# A nanobody against a MaoC-like domain protein

The target, a MaoC-like domain-containing protein from Hyphomicrobiales: MSGAQTDLPVWVFDDFSPGQPLGNFAITLDDAHLDNWTAIYGERKSNESVPAGMLVAAMMEAYLNAAQPRPPGNIHASQKLVFGRSVKAGDKLEAQVSCLSKERRKERGWVTFGVVLSVEGQDVLNGEIRTIWAR

The starting nanobody: DVQLVESGGGVVQPGGSLRLSCVASGYTSSILMMGWYRQAPGKEREKVAHIFDNGVTNYADSAKGRFTISRDESKNTVYLQMNSLRPEDTAAYYCRARLDNTRDSYWGQGTLVTVSS

Modelled complex:
């Protein structure tokens, strides 16, 4: 038997520990991704920089991959974004995801995740994603 | 293909100790996390402990103070030291590993722990 097994217990609040790494994902935003974006949102390609919205989408993809499987009903309550250097199509982004903190308040499990997008070790986007974890 | 091989299960009296080992091989990227889960007959599989590549650990409430997760220097072998064993610890114990670049997890075949009075 080889390969990944997909029958996994869901991540629950108690499974998170502040400071734990959650993954390091490679992401490439090529011309096809830019074309799909401009077809949907109408943004110009003439700037040659990857739009900020695409960087946020990449951040969210890395975050969603990092703690799977997830229980249904998680809430994305807020986020904090700090942008750094620009990105061109074809640049290789690296996304580092971690658990920054957790706190149980009034029966709600708050978990804050960090996502750092970088190119060649230079910060592109530092995101904090604050959630209410359903279980 | 990633392979996980557990060992160290057995039969022990209440209050006894066992040490489980799990060796990972065949991985193509760094191991982010290794951990132990258990499943008693008729119950759902539950977390016992995780250890991450930066040394952070996480324990289920039922394991705290009695079980210790650790790993070797190469980070491809994880151990679970189980002390003060109780009959409710009887289960199949499974090793889990996750690589740092995927959301997928890999599982061992399990090792049986029986605590009988």
């Amino acid at each position: 038997m080889s390969g990944a097994q997909t029958d996994l217990p869901v991540w629950v609040f108690d499974d998170f520990s502040p400071g734990q790494p959650l993954g390091n994902f490679a992401i490439t935003l090529d011309d096809a991704h830019l074309d799909n974006w401009t077809a949907i949102y109408g943004e110009r390609k003439s700037n040659e920089s990857v739009p900020a919205g695409m960087l946020v989408a990449a951040m969210m993809e890395a975050y969603l991959n990092a703690a799977q499987p997830r229980p249904p009903g998680n809430i994305h309550a807020s986020q904090k974004l700090v942008f750094g250097r620009s990105v061109k199509a074809g640049d290789k982004l690296e996304a580092q995801v971690s658990c920054l903190s957790k706190e149980r308040r009034k029966e709600r499990g708050w978990v804050t995740f960090g996502v750092v997008l970088s190119v060649e070790g230079q910060d592109v986007l530092n995101g904090e994603i604050r959630t209410i974890w359903a279980r | 293909d990633v392979q996980l091989v557990e060992s160290g299960g057995g039969v022990v009296q209440p209050g006894g100790s066992l040490r489980l080992s799990c060796v990972a091989s065949g991985y193509t990227s760094s191991i982010l996390m290794m951990g132990w889960y258990r499943q008693a007959p008729g119950k759902e599989r539950e977390k016992v402990a995780h250890i991450f590549d930066n040394g952070v650990t996480n324990y289920a409430d039922s394991a705290k103070g009695r079980f210790t997760i650790s790993r070797d220097e190469s980070k491809n072998t994880v151990y679970l030291q189980m002390n003060s064993l109780r009959p409710e610890d009887t289960a199949a114990y499974y090793c889990r590993a996750r690589l740092d670049n995927t959301r997928d997890s890999y599982w061992g075949q399990g090792t049986l722990v029986t605590v009988s009075s």

The site spans the target's Pro9 to Pro21 stretch, the strand from Leu22 to Ala26, and a patch around Asn65 and Gln68. Numbering is sequential along each chain, with no antibody scheme. All structures and binding effects here are computed estimates that experiments would have to confirm. Each variant changes the parent, meaning the best nanobody so far.

## CDR2 and CDR3 across the site

In CDR2, Phe52 packs against target Trp11, Gln20 and Pro21, while Asn54 touches Pro21 and hydrogen-bonds to the Gly19 backbone. Is Phe52→Ile with Asn54→Arg expected to keep, gain or lose binding?

It is likely to lose a great deal, and no reliable pose emerges. Losing the ring or the short amide could be responsible, but this variant cannot separate them.

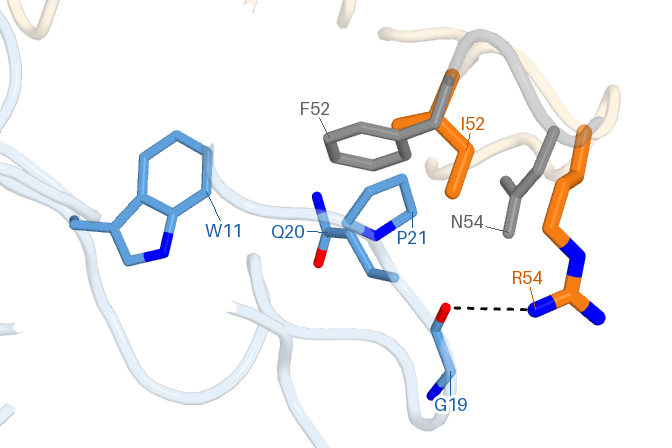
Phe52→Ile and Asn54→Arg beside target Trp11, Gly19, Gln20 and Pro21, with old side chains gray, new ones orange and target residues blue. These views use one predicted model apiece and draw its polar contacts as dashes; the text follows the consensus of the predictions, so the two can differ.

Arg98 in CDR3 hydrogen-bonds to the backbone of target Leu22. Does Arg98→Pro make the binder less sticky?

Yes, it is predicted to be far less sticky, with no convincing placement. Proline cannot donate a hydrogen bond and restricts the backbone, which may distort CDR3.

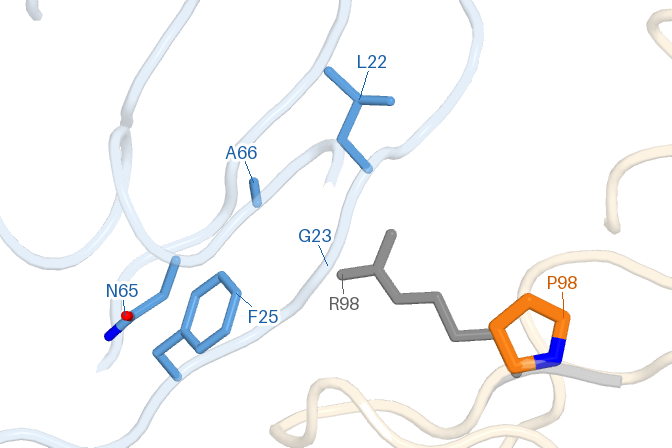
Arg98→Pro near target Leu22, Gly23, Phe25 and Asn65.

Asn58 in CDR2 hydrogen-bonds to target Ser17 and the backbones of Asp14, Asp15 and Phe16. Is Asn58→Leu likely to hurt the interaction?

Yes, it likely hurts badly, leaving the pose uncertain. Leucine is similar in size but nonpolar, so it presumably leaves those polar groups without a partner.

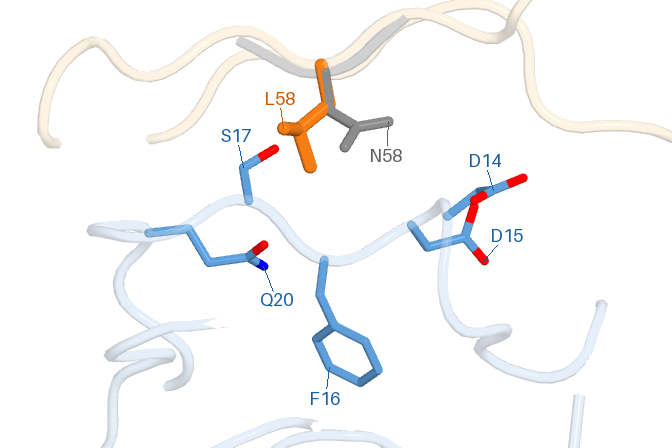
Asn58→Leu, overlaid on the parent's pose, near target Asp14, Asp15, Phe16 and Ser17.

Arg103 in CDR3 lies against target Asn65 and Gln68 and hydrogen-bonds to Asn65. Does Arg103→Lys improve on the parent?

No, predicted binding declines sharply, and no dependable complex forms. The charge is retained, so arginine's reach or its flat guanidinium group may be what matters.

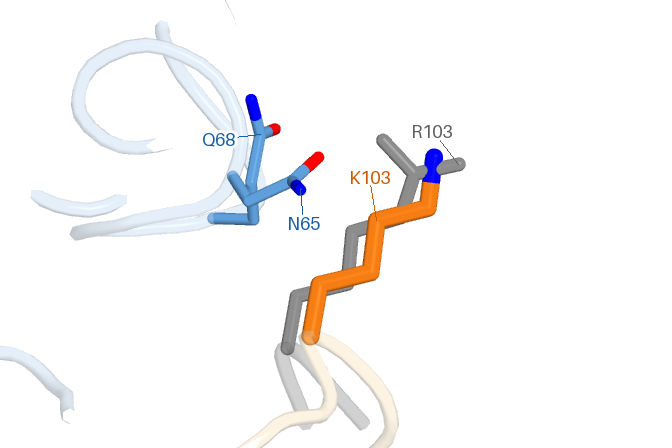
Arg103→Lys beside target Asn65 and Gln68.

Val56 in CDR2 rests on target Gln20. Should Val56→Ala keep, gain or lose binding?

A large loss is expected, with no settled pose. Alanine may be too small to cover this edge of the target loop.

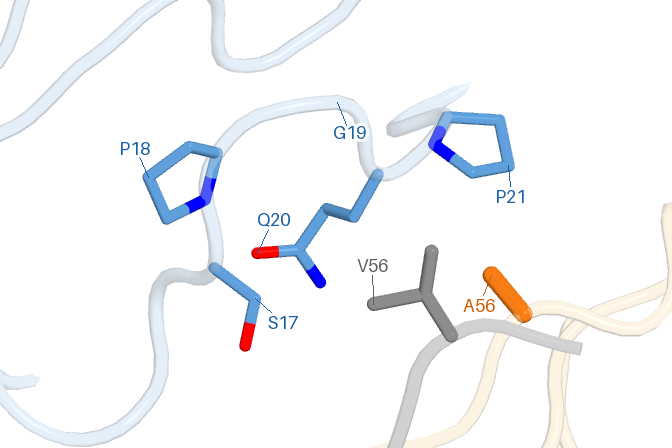
Val56→Ala near target Ser17, Gly19 and Gln20.

With Phe52→Val alone, replacing the ring that meets target Trp11, Gln20 and Pro21, does the binder become less sticky?

Yes, much less in the prediction, which finds no trustworthy pose. A small branched side chain probably cannot span those residues as the ring does.

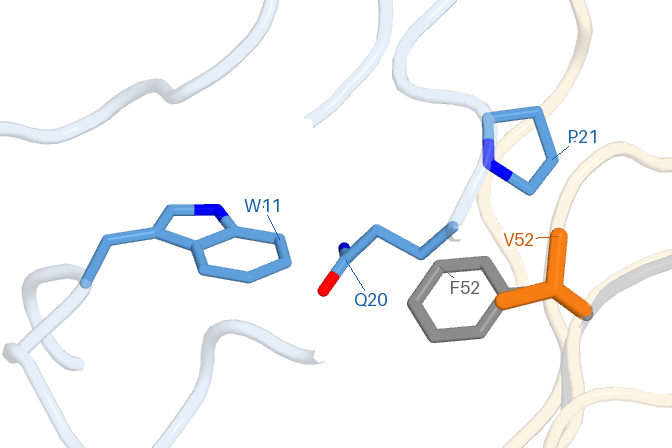
Phe52→Val, overlaid on the parent's pose, near target Trp11, Gln20 and Pro21.

## Around target Leu22

Is Arg98→Lys, at the CDR3 position bonded to the backbone of target Leu22, likely to hurt?

No, it should help, and this variant becomes the parent. Lys98 only grazes Leu22, but binder Arg45 now packs on target Pro9, and binder Arg96 hydrogen-bonds to the Gln68 backbone. Binder Leu32, Val56 and Tyr106 lose their packing on target Gly23, Gln20 and Gly3, respectively. The original hydrogen bond thus seems dispensable, and the gain may come from a resettling of the interface that proline does not allow.

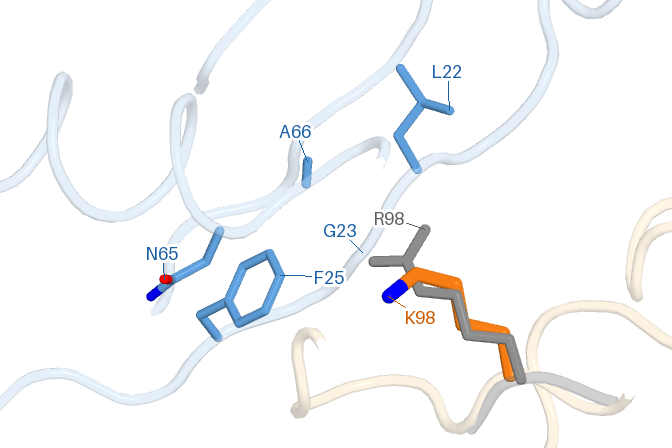
Arg98→Lys near target Leu22, Gly23, Phe25 and Asn65.

Leu32 in CDR1 now packs on target Pro21 and Leu22, and Thr102 in CDR3 brushes target Phe25. Does Leu32→Val with Thr102→Ser bind better than the parent?

Yes, predicted binding improves, and both changes carry forward. Val32 adds contact with target Gly23, while Ser102 lightly touches Phe25 and Asn65. Binder Asn101 takes over from Asp100 in pairing backbone to backbone with target Asn24, and also bonds to the Ala26 backbone. Binder Lys98 gains a hydrogen bond to the backbone of target Gln68. Smaller side chains may let the loops seat better, though neither change can be credited alone.

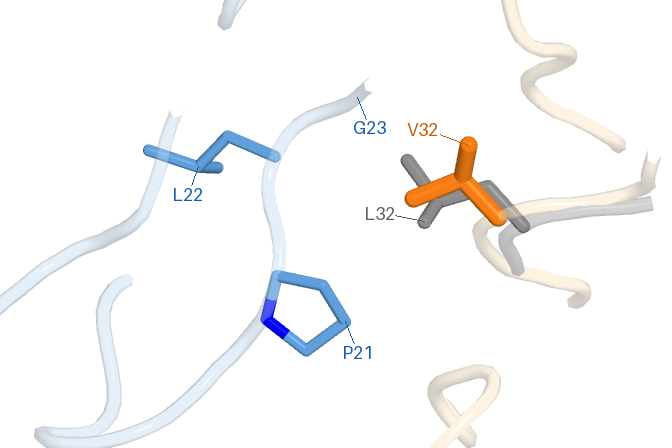
Leu32→Val beside target Pro21, Leu22 and Gly23.

## CDR3 beside target Asn24 and Asn65

Binder Asp100 packs on target Asn24 and hydrogen-bonds to its side chain and backbone, while Asn101 bonds to the Asn24 and Ala26 backbones. Is Asp100→Thr with Asn101→Pro expected to keep, gain or lose binding?

It is likely to lose heavily, and its position on the target is unresolved. Proline lacks the backbone NH used in strand pairing, but either change could be responsible.

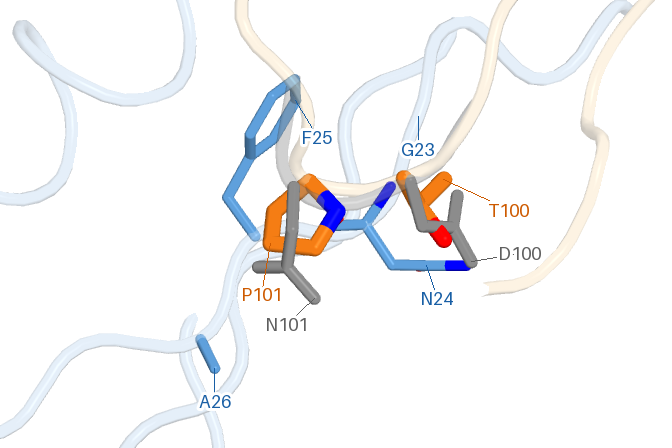
Asp100→Thr and Asn101→Pro, overlaid on the parent's pose, along target Gly23 to Ala26.

In this parent, Arg103 packs against target Asn65 and Gln68 without the hydrogen bond. Does Arg103→Tyr make the binder less sticky?

Yes, it is modelled as far less sticky, without a reliable pose. A rigid ring may be unable to follow the surface as flexible arginine does.

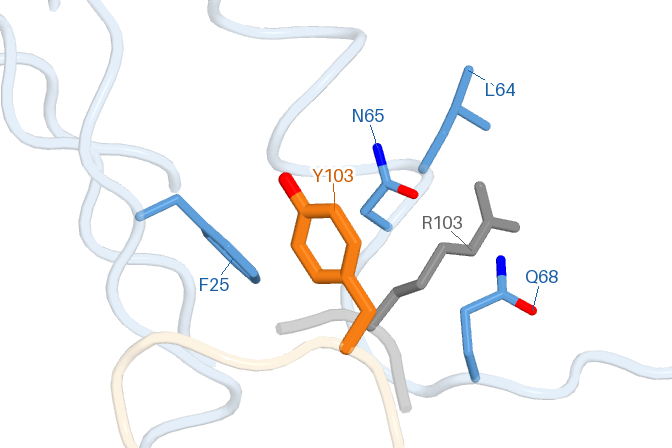
Arg103→Tyr near target Phe25, Leu64, Asn65 and Gln68.

Is Asp100→Thr by itself, replacing the carboxylate beside target Asn24, likely to hurt?

Yes, it probably hurts severely, and no clear pose results, even without the proline. Threonine's lone hydroxyl apparently cannot reproduce aspartate's hydrogen bonds.

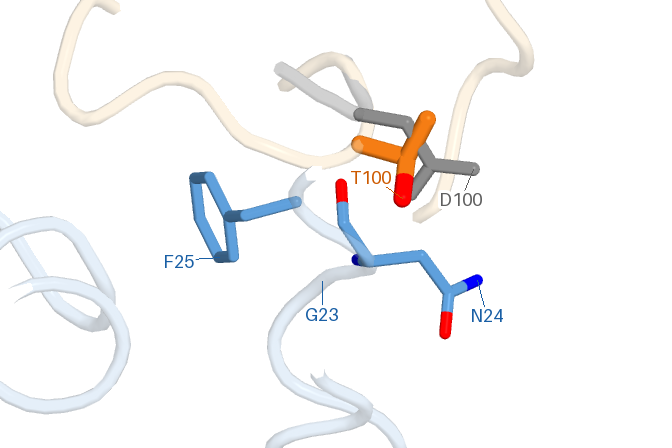
Asp100→Thr, overlaid on the parent's pose, near target Gly23, Asn24 and Phe25.

Does Asp100→Tyr, at the same contact with target Asn24, improve on the parent?

No, computed binding falls steeply, with no credible placement. Tyrosine's hydroxyl probably sits too far out to serve a partner so close by.

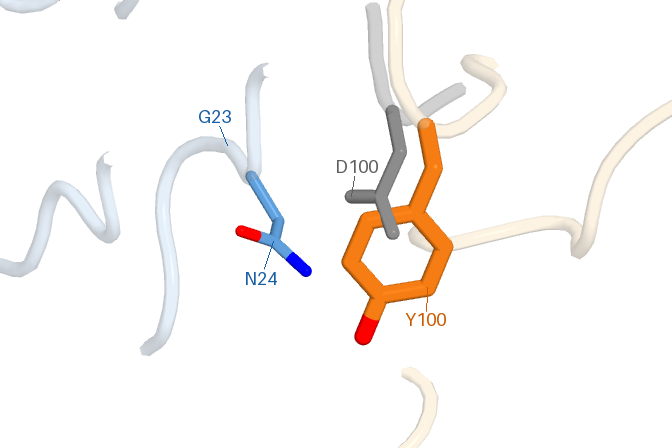
Asp100→Tyr beside target Gly23 and Asn24.

Should Asp100→Arg, reversing the charge facing target Asn24, keep, gain or lose binding?

A large loss is predicted, and the pose is again uncertain. Arginine donates hydrogen bonds where aspartate accepts them, so these substitutions together suggest a need for a short acceptor.

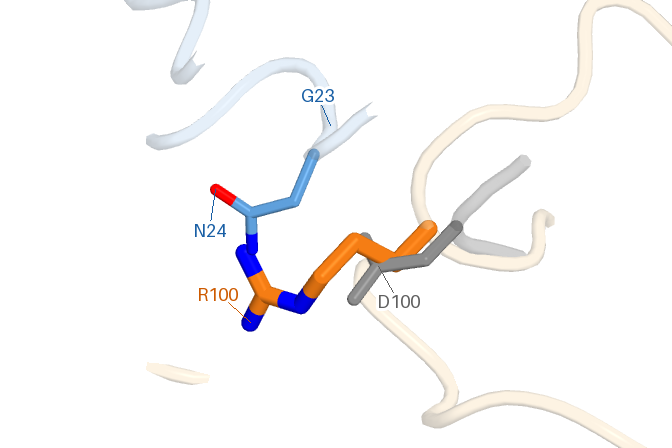
Asp100→Arg, overlaid on the parent's pose, beside target Gly23 and Asn24.

With Arg103→Leu, at the position lying across target Asn65 and Gln68, does the binder become less sticky?

Yes, far less by prediction, with no dependable complex. Leucine offers these amides nothing polar. Given the lysine and tyrosine results, arginine's combination of length, flatness and polarity seems to be needed.

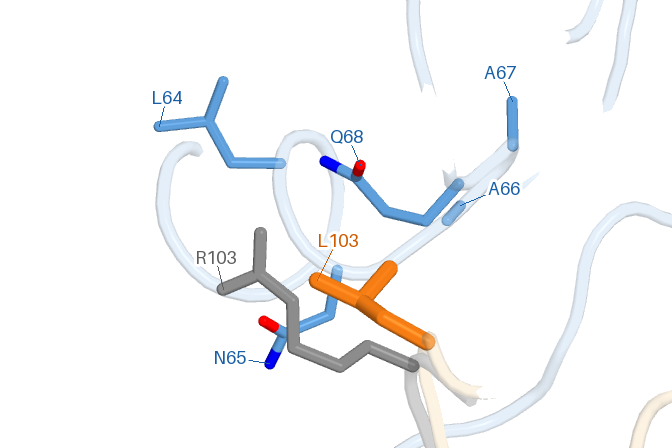
Arg103→Leu, overlaid on the parent's pose, near target Leu64, Asn65 and Gln68.

## CDR2 along the target loop

Binder Phe52 still packs on target Trp11, Gln20 and Pro21. Is Phe52→Glu likely to hurt?

Yes, serious harm is expected, and no convincing pose appears. Burying a charge against tryptophan and proline is probably costly, and glutamate, like valine and isoleucine, lacks a ring.

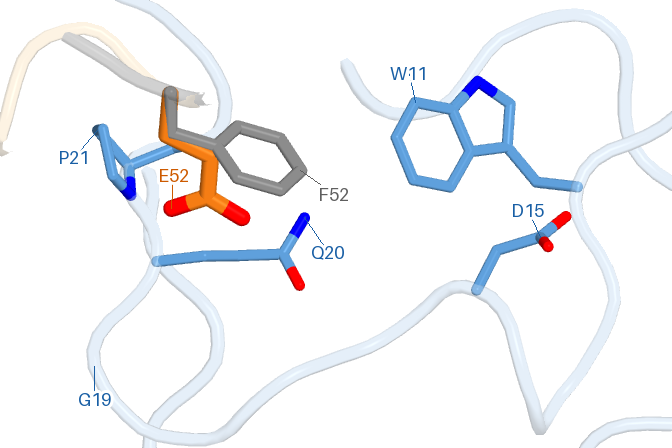
Phe52→Glu, overlaid on the parent's pose, near target Trp11, Asp15, Gln20 and Pro21.

Binder Val56 now only skims target Ser17 and Gln20. Does Val56→Ile improve on the parent?

Yes, predicted binding improves, making this the new parent. Ile56 packs on target Gly19. Its extra carbon plausibly reaches the backbone that glycine leaves exposed, consistent with the loss seen for the smaller alanine.

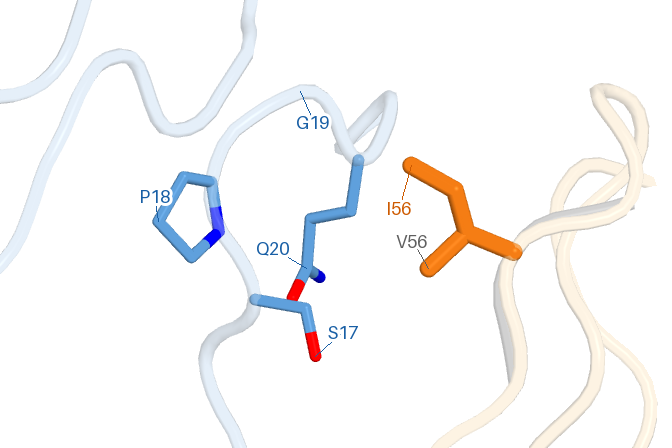
Val56→Ile beside target Ser17, Pro18, Gly19 and Gln20.

Asp53 in CDR2 makes only slight contact with target Pro21. Is Asp53→Glu expected to keep, gain or lose binding?

It is likely to keep about the same binding, so the parent stays. The longer Glu53 does pack on Pro21, but that contact seems to add little.

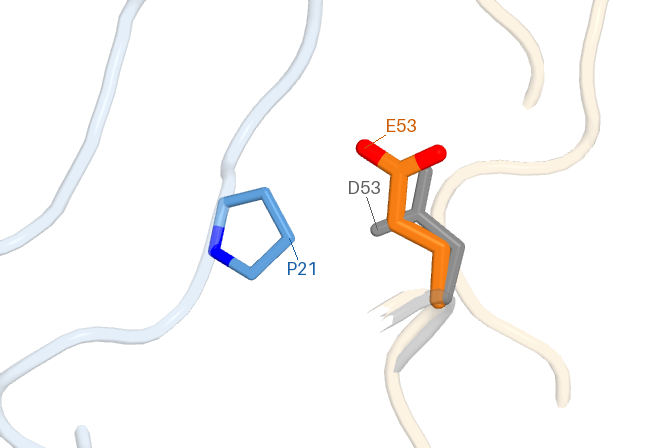
Asp53→Glu beside target Pro21.

## What the target wants

The best design carries Leu32→Val, Val56→Ile, Arg98→Lys and Thr102→Ser, and is predicted to bind far better than the start, with a confidently modelled interface.

Its sequence: DVQLVESGGGVVQPGGSLRLSCVASGYTSSIVMMGWYRQAPGKEREKVAHIFDNGITNYADSAKGRFTISRDESKNTVYLQMNSLRPEDTAAYYCRAKLDNSRDSYWGQGTLVTVSS

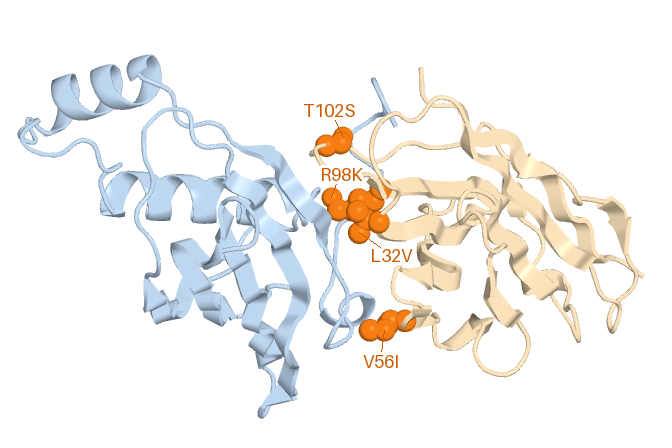
The final complex, with the target pale blue, the binder pale orange and side chains that differ from the start as orange spheres.

In CDR2, the predictions favor an aromatic Phe52 against target Trp11, Gln20 and Pro21, a hydrogen-bonding Asn58 at Asp14, Asp15 and Ser17, and the nonpolar bulk of Ile56 over Gly19. In CDR3, they favor a short, acidic Asp100 at target Asn24, Arg103 across Asn65 and Gln68, and lysine at 98.

Binder Val32 and Ser102 are favored as a pair. Binder Asn54 and Asn101 bond to the target's backbone, though neither was changed alone. The untested framework adds a salt bridge from Lys47 to target Asp15, and packing of Tyr37, Arg45 and Trp107 on target Pro9.

The predictions argue against removing the ring at binder position 52, shrinking 56, making 58 nonpolar, putting proline at 98, or replacing Asp100 or Arg103, where even lysine for arginine fares poorly.